User: What surface of the DUF3189 family protein from a Syntrophomonadaceae bacterium does this minibinder cover?

Target sequence: MIILLVGTTGVHHTLVAAHLYLKKNISAGEFAHLDGYCDLSLEGSGFPIAIGCDGYGNNVYTLGLGRLVEIGNRAINGFSQIMGFDSSQLLIRELRIPGDLDIWAASKANWMPMGMGNAINRLVADRVISREFKRIKSEALRLTEQVALLQGVSDNMTGLGFKAG

Starting binder: DADEVLEYLDVLYDYLDEDPEETRDAVKKILRALASIFKKKSKEAAKEFLQFMIEASEIGAKSKDPKKRKFAKAAIKEAEKLLKEI

Computed backbone of the complex, before any changes:
């Protein structure tokens, strides 16, 4: 299965959430050292950013769509269904947090001389993600639960599945 | 079906008037994401998707609306670029 985390950017809160999902033991003091965090060159590539693979063999990606996250989420789901992909092959999660547009706007301020835009973007991102870290971690745990349910339904189709109310 | 794809393109066309640069950037990212997703199934699936997008966008390239024509031609160019990279 492909897991795609879509947000305003792919190298900030979405990347932190993806790593939390994969590693599960990242503290609020450690997120700033994650591979690819605030990598604006990686963001600028325009491709989904590969973060890693989970214990089920699912590949985890992030994607930044600026202010068009909702429409992009709908388009990717719609085209995928038309091309014969279902929920067992593709899981898309929109990940918004308070202040994600501030991080995105700071990422666009890269017109500043001599890489000062990278430093400003990191300062804004560090502040917002530190403030919202519990929310980001909660979203990663929800993703963990959702993937476990999808895998549990697949594994337990001959028995009692996860029918959590 | 092809009508549902055109509906998503029409929604993106509406955003062209609000922010043409952001809308164009997002469309390129969406095409790249979908091509990458379908390539995980097979190169043939990714090529089929990109060829379909070119065919669907050719309808918009003949639109009487110059904004839709320009947008459709940009989508064709991006899809053709992605086909060469597969």
């Amino acid at each position: 299965m492909i897991i795609l985390l879509v947000g305003t950017t792919g190298v900030h809160h979405t990347l932190v959430a993806a790593h939390l999902y994969l590693k599960k033991n990242i503290s609020a003091g450690e997120f700033a050292h994650l591979d690819g965090y605030c990598d604006l060159s990686l963001e600028g590539s325009g491709f989904p950013i590969a973060i890693g693979c989970d214990g089920y063999g699912n590949n985890v990606y992030t994607l930044g769509l600026g202010r068009l996250v909702e429409i992009g989420n709908r388009a990717i789901n719609g085209f995928s269904q038309i091309m014969g992909f279902d929920s067992s092959q593709l899981l898309i999660r929109e990940l918004r947090i308070p202040g994600d547009l501030d991080i995105w706007a700071a990422s666009k301020a890269n017109w500043m001389p001599m890489g000062m835009g990278n430093a400003i973007n990191r300062l804004v991102a560090d502040r917002v993600i530190s403030r919202e870290f519990k929310r980001i971690k909660s979203e990663a745990l929800r993703l963990t639960e959702q993937v476990a349910l999808l895998q549990g339904v697949s594994d337990n189709m001959t028995g009692l599945g996860f029918k959590a109310g | 079906d092809a009508d549902e794809v055109l509906e998503y393109l029409d929604v993106l066309y509406d955003y062209l008037d609000e922010d043409p640069e952001e809308t164009r950037d997002a469309v390129k990212k969406i095409l790249r994401a979908l091509a990458s997703i379908f390539k995980k199934k097979s190169k043939e699936a990714a090529k089929e998707f990109l060829q379909f997008m070119i065919e669907a966008s050719e309808i918009g390239a003949k639109s009487k609306d110059p904004k839709k024509r320009k947008f459709a031609k940009a989508a064709i160019k991006e899809a053709e670029k992605l086909l060469k990279e597969i």

Model: It covers a mostly hydrophobic patch built around the target helix bearing I71, A75, I76, F79 and M83, and extending onto neighboring strands and loops. Binder helix 1 lies along I71 to I82, while helix 2 runs from R67 and L68 past F47 and P48 to I2 and F85. All structures and binding effects described here are computed, and however believable, they have not been measured.

User: What does D19N do to the binder?

Model: D19, in the loop after helix 1, forms a salt bridge with target R67. The mutant scores level with the starting design, which remains the current lead. N19 hardly reaches R67, so that charge pair seems to contribute little.

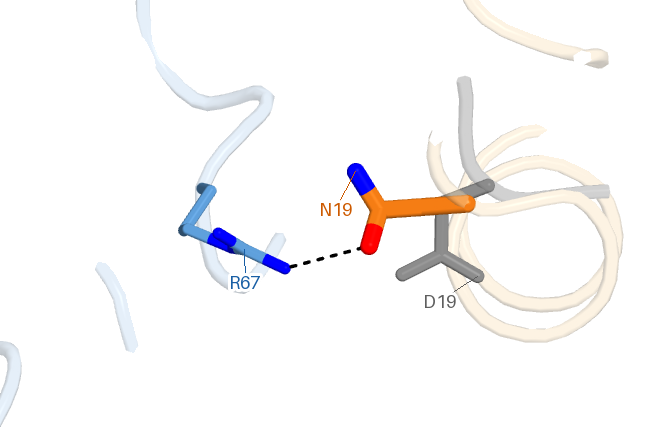
D19N beside target R67, with the old side chain gray, the new one orange and target residues blue. The close-ups each come from a single predicted structure, whose polar contacts are dashed; only those that persist from model to model count as bonds in the text.

User: What about Y8H/D19Y/R32K/A45L?

Model: Besides the D19 salt bridge, this alters Y8, which lies on target R74, A75, G78 and F79; R32, which hydrogen-bonds to the S45 backbone and rests on G46 and F47; and A45, which grazes M83. The mutant scores above the start and becomes the current lead, with all four substitutions carried forward.

H8 retains G78 and F79, Y19 leans on R67, and K32 keeps the arginine's contacts. L45 reaches target M83 and F85. Covering those hydrophobic residues may help, but no substitution can be credited individually.

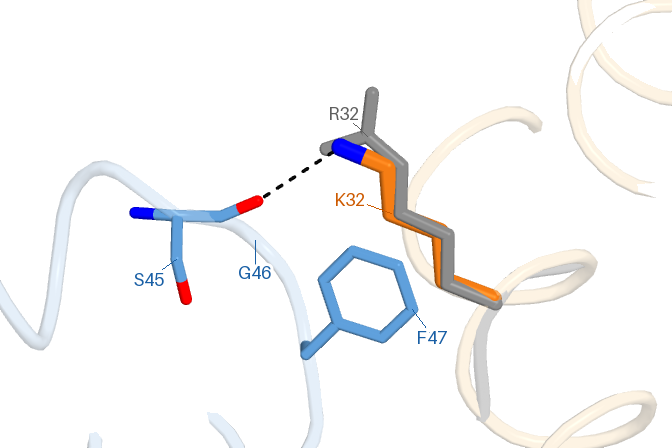
R32K with target S45, G46 and F47.

User: How does Y15E fare?

Model: Y15, on helix 1, sits against target L68 and I71. The calculation shows no real preference, so the tyrosine stays. E15 touches the same residues, presumably through its methylene groups, which suggests that a ring is unnecessary here.

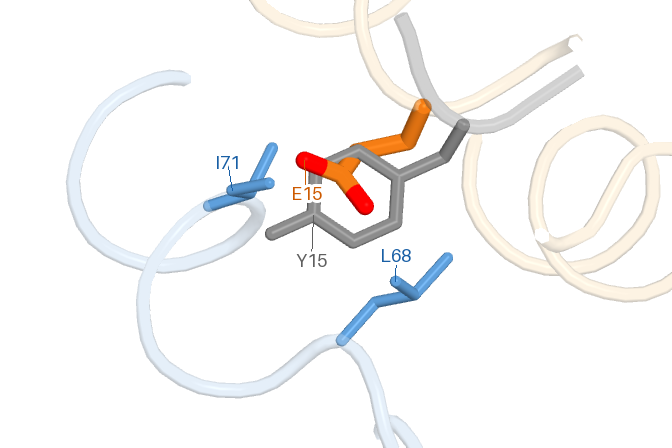
Y15E next to target L68 and I71.

User: And Y19D/T23W/A33I/E85L?

Model: In the binder, Y19 contacts target R67, T23 brushes L68, A33 sits on P48, and E85 skims F47. This mutant scores far below the current lead and is dropped. No reliable bound arrangement is predicted, so its contacts are unknown. Isoleucine or tryptophan may be too bulky where a small residue faces the target, though neither is tested alone.

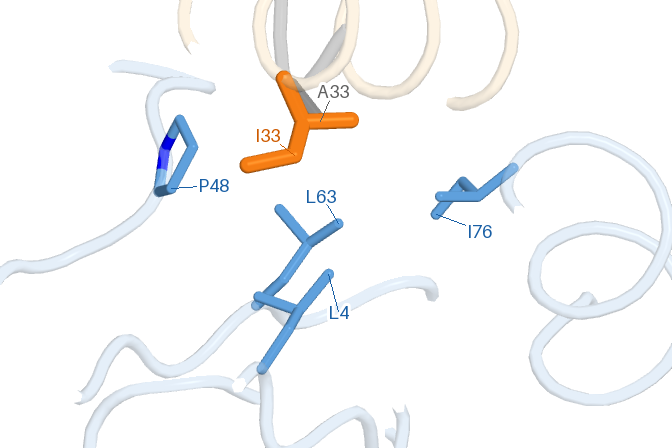
A33I among target L4, P48, L63 and I76.

User: What happens with K40P?

Model: K40, on helix 2, lies against target I2 and hydrogen-bonds to Y61. Proline is strongly disfavored by the calculation, and the complex can no longer be modelled with confidence. Proline cannot make the lysine's hydrogen bond and lacks the backbone NH that a helix needs, so the cause could be lost contacts, a distorted helix or both.

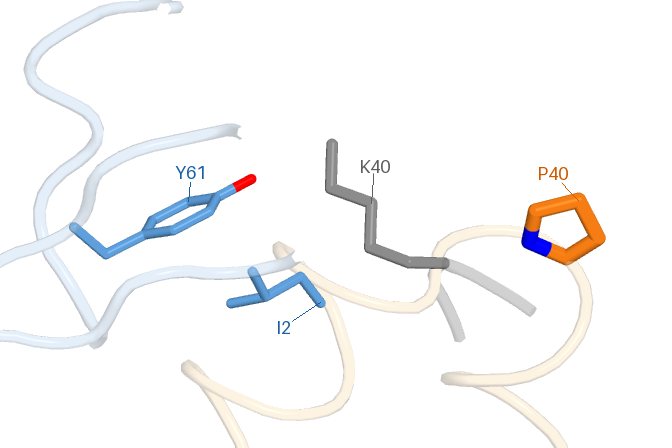
K40P, laid onto the earlier design's pose, near target I2 and Y61.

User: How about I30Q/A33G/K40L/L45Y?

Model: Binder I30 covers target G72 and I76, A33 meets P48, K40 engages I2 and Y61, and L45 covers M83 and F85. The combination scores far below the current lead, with no trustworthy placement on the target. Glutamine brings a polar group to a hydrophobic surface, glycine tends to loosen helices, leucine gives up a hydrogen bond and tyrosine adds bulk. Any of these could be responsible.

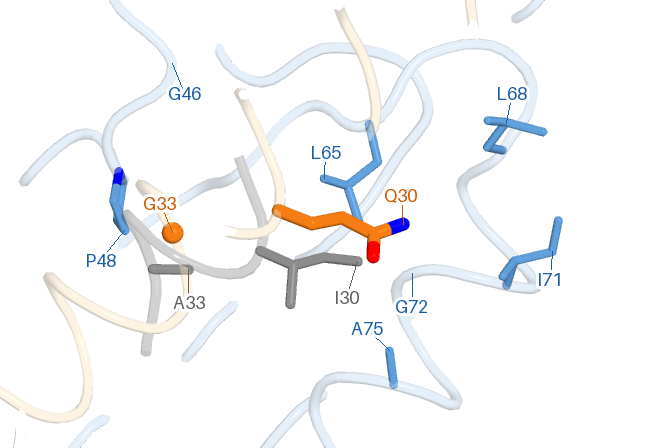
I30Q/A33G with target residues including P48, L65, L68 and G72.

User: What does L34K do?

Model: L34 points from helix 2 at target I76 and F79, in the middle of the patch. The calculation heavily disfavors the lysine and gives no dependable binding position. The likely reason is that a charge would be buried among hydrophobic side chains, stripped of water and without a partner.

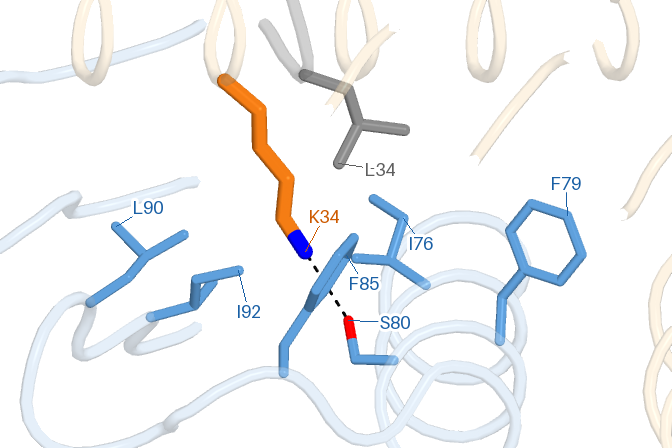
L34K amid target I76, F79, S80, F85, L90 and I92.

User: What about E22V?

Model: E22 forms a salt bridge with target R67 and rests against W104. The mutant scores below the current lead, so the glutamate stays. V22 touches L68 instead, and other contacts disappear: binder Y19 with R67, I30 with I76, and I37 with I2. In this design, the cost may reflect that wider loosening as much as the missing salt bridge.

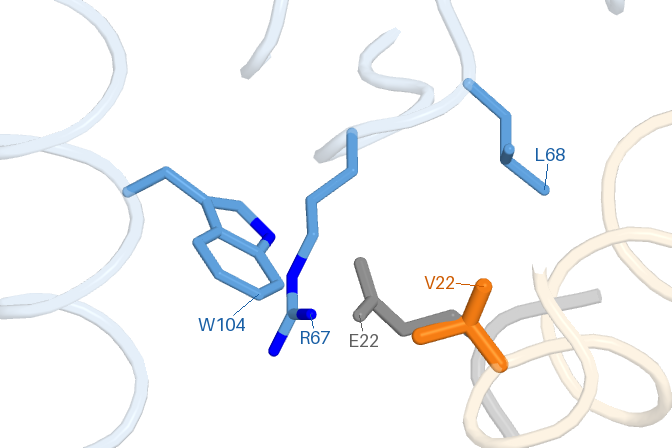
E22V near target R67, L68 and W104.

User: And D1M/V5Y/Y15I/L82M?

Model: Binder D1 is only just in reach of target I82, V5 touches F79, Y15 meets L68 and I71, and L82 rests on F47. The mutant is disfavored by the calculation and is not kept. M1 remains peripheral, and Y5 spreads across F79, I82 and M83, but I15 holds only I71, and M82 has no consistent partner. The wider reach of Y5 does not ensure a better design, although the individual effects are entangled.

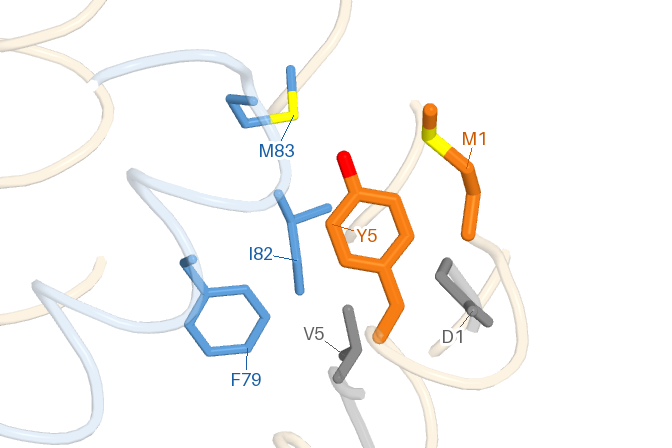
V5Y and D1M with target F79, I82 and M83.

User: What does Y15I do alone?

Model: It replaces the tyrosine lying on target L68 and I71. The result is about even with the current lead, which is retained. I15 keeps both partners, and binder Y19 also reaches L68. Position 15 therefore looks tolerant, and Y15I by itself does not account for the previous mutant's decline.

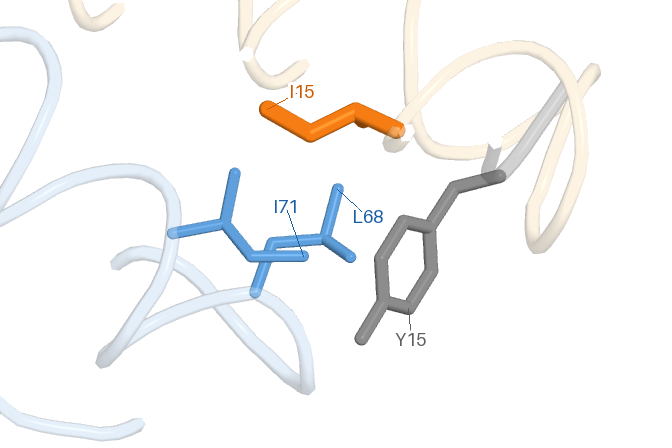
Y15I against target L68 and I71.

User: How does K29R fare?

Model: K29, on helix 2, lies along target G46 and L65 and hydrogen-bonds to the G64 backbone. Arginine scores above lysine, and this mutant becomes the current lead. R29 preserves those interactions and adds a salt bridge to target E43 and a hydrogen bond to its backbone. The broad guanidinium group can serve several acceptors at once, which probably outweighs the nearby positive charge of target K108. Elsewhere, binder E22 engages R67 more closely, while H8 slips off G78 and F79.

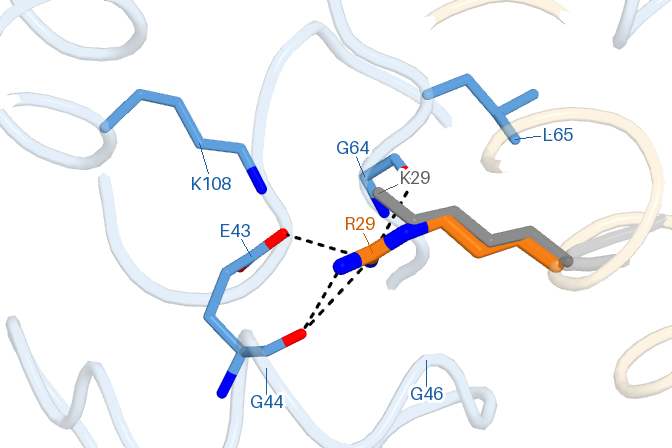
K29R with target E43, G44, G46, G64, L65 and K108.

User: What about L12F?

Model: L12, on helix 1, touches target I71. The mutant scores far above the current lead and takes its place, keeping R29. F12 covers both I71 and A75, and the small alanine plausibly leaves a hollow that the ring fills better than leucine. Helix 1 also appears better seated, as binder V5 regains I82 and H8 returns to G78 and F79, although E22 loses its added contacts with R67.

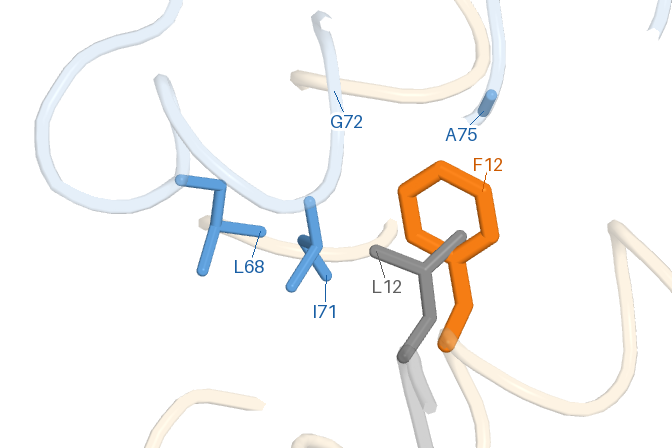
L12F with target L68, I71, G72 and A75.

User: What does E22V do in this background?

Model: E22 still pairs with target R67 and touches W104. This time the mutant scores about the same as the current lead, which keeps its glutamate. V22 stays on W104, binder F12 picks up L68, and the earlier losses elsewhere do not recur. With R29 and F12 present, the interface may be secure enough to spare the salt bridge.

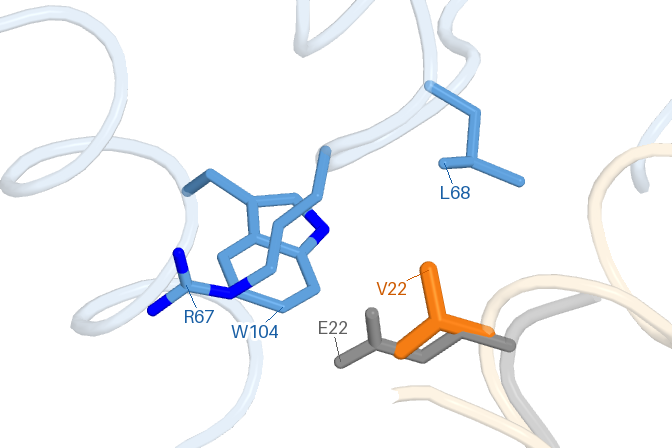
E22V with target R67, L68 and W104.

User: And E4D/A26F/K32L/S36N?

Model: Binder E4 rests on target I82 and A26 on L68. K32 bonds to the S45 backbone and lies over G46 and F47, while S36 grazes F47 and P48. The calculation strongly disfavors this mutant, and it is set aside.

D4 pairs with R74, F26 presses on L68, I71 and G72, L32 loses the hydrogen bond, and N36 stays marginal. Binder V5 leaves F79 and I82, and H8 leaves G78. The large F26 may lever helix 1 out of place, but the blame cannot be assigned to one substitution.

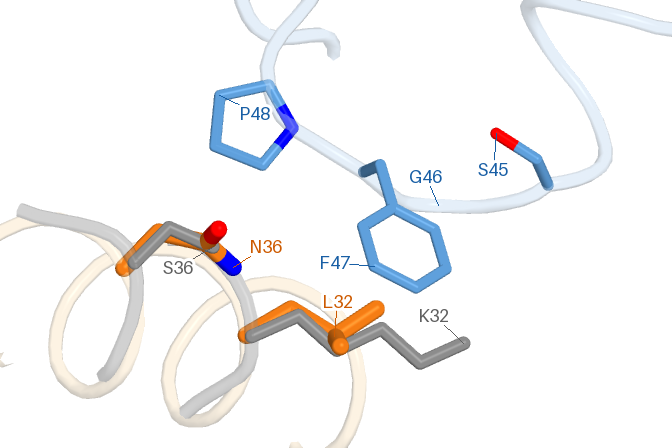
K32L/S36N beside target S45, G46, F47 and P48.

User: What happens with S36T?

Model: S36 makes only glancing contact with target F47 and P48. Threonine is neither favored nor disfavored, so the serine stays. T36 settles against P48 and Y61, and binder L82 touches F47, yet these additions bring no clear gain in predicted binding. The contacts do not explain why.

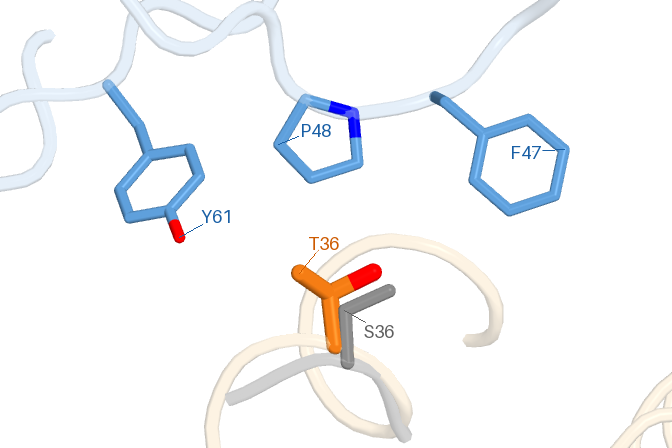
S36T near target F47, P48 and Y61.

User: Which design is best overall?

Model: The best carries Y8H/L12F/D19Y/K29R/R32K/A45L. It scores far above the start, and its interface is predicted with confidence.

Final binder: DADEVLEHLDVFYDYLDEYPEETRDAVKRILKALASIFKKKSKELAKEFLQFMIEASEIGAKSKDPKKRKFAKAAIKEAEKLLKEI

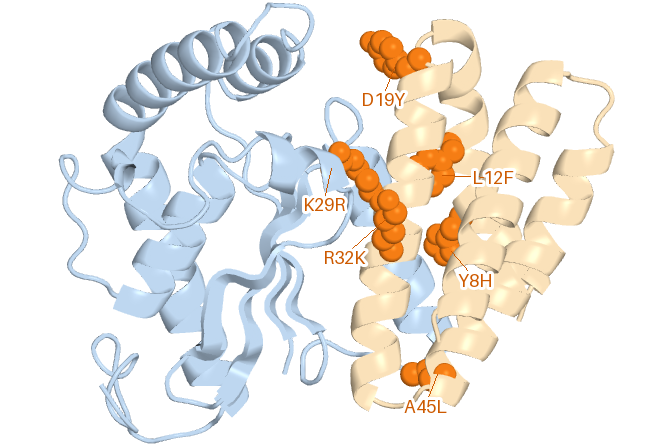
The whole final complex, with the target pale blue, the binder pale orange and side chains that differ from the start as orange spheres.

User: So what does this target want from a binder?

Model: The predictions favor a hydrophobic center. Binder I30 and L34 cover target I76 and F79, I37 meets I2 and L90, and F38, L45 and F49 surround M83. The clearest individual gains come from an aromatic ring at binder position 12, over target I71 and A75, and an arginine at 29, reaching E43 and the G64 backbone. Positions 15, 19 and 36 tolerate the alternatives tried singly, while the value of E22 depends on the background.

The predictions argue against lysine at binder position 34 and proline at 40, where lysine reaches target I2 and Y61. More tentatively, since the evidence comes from combined substitutions, they favor keeping alanine at 26 and 33, a hydrophobic side chain at 30, and a hydrogen-bond donor at 32 for the target's S45 backbone.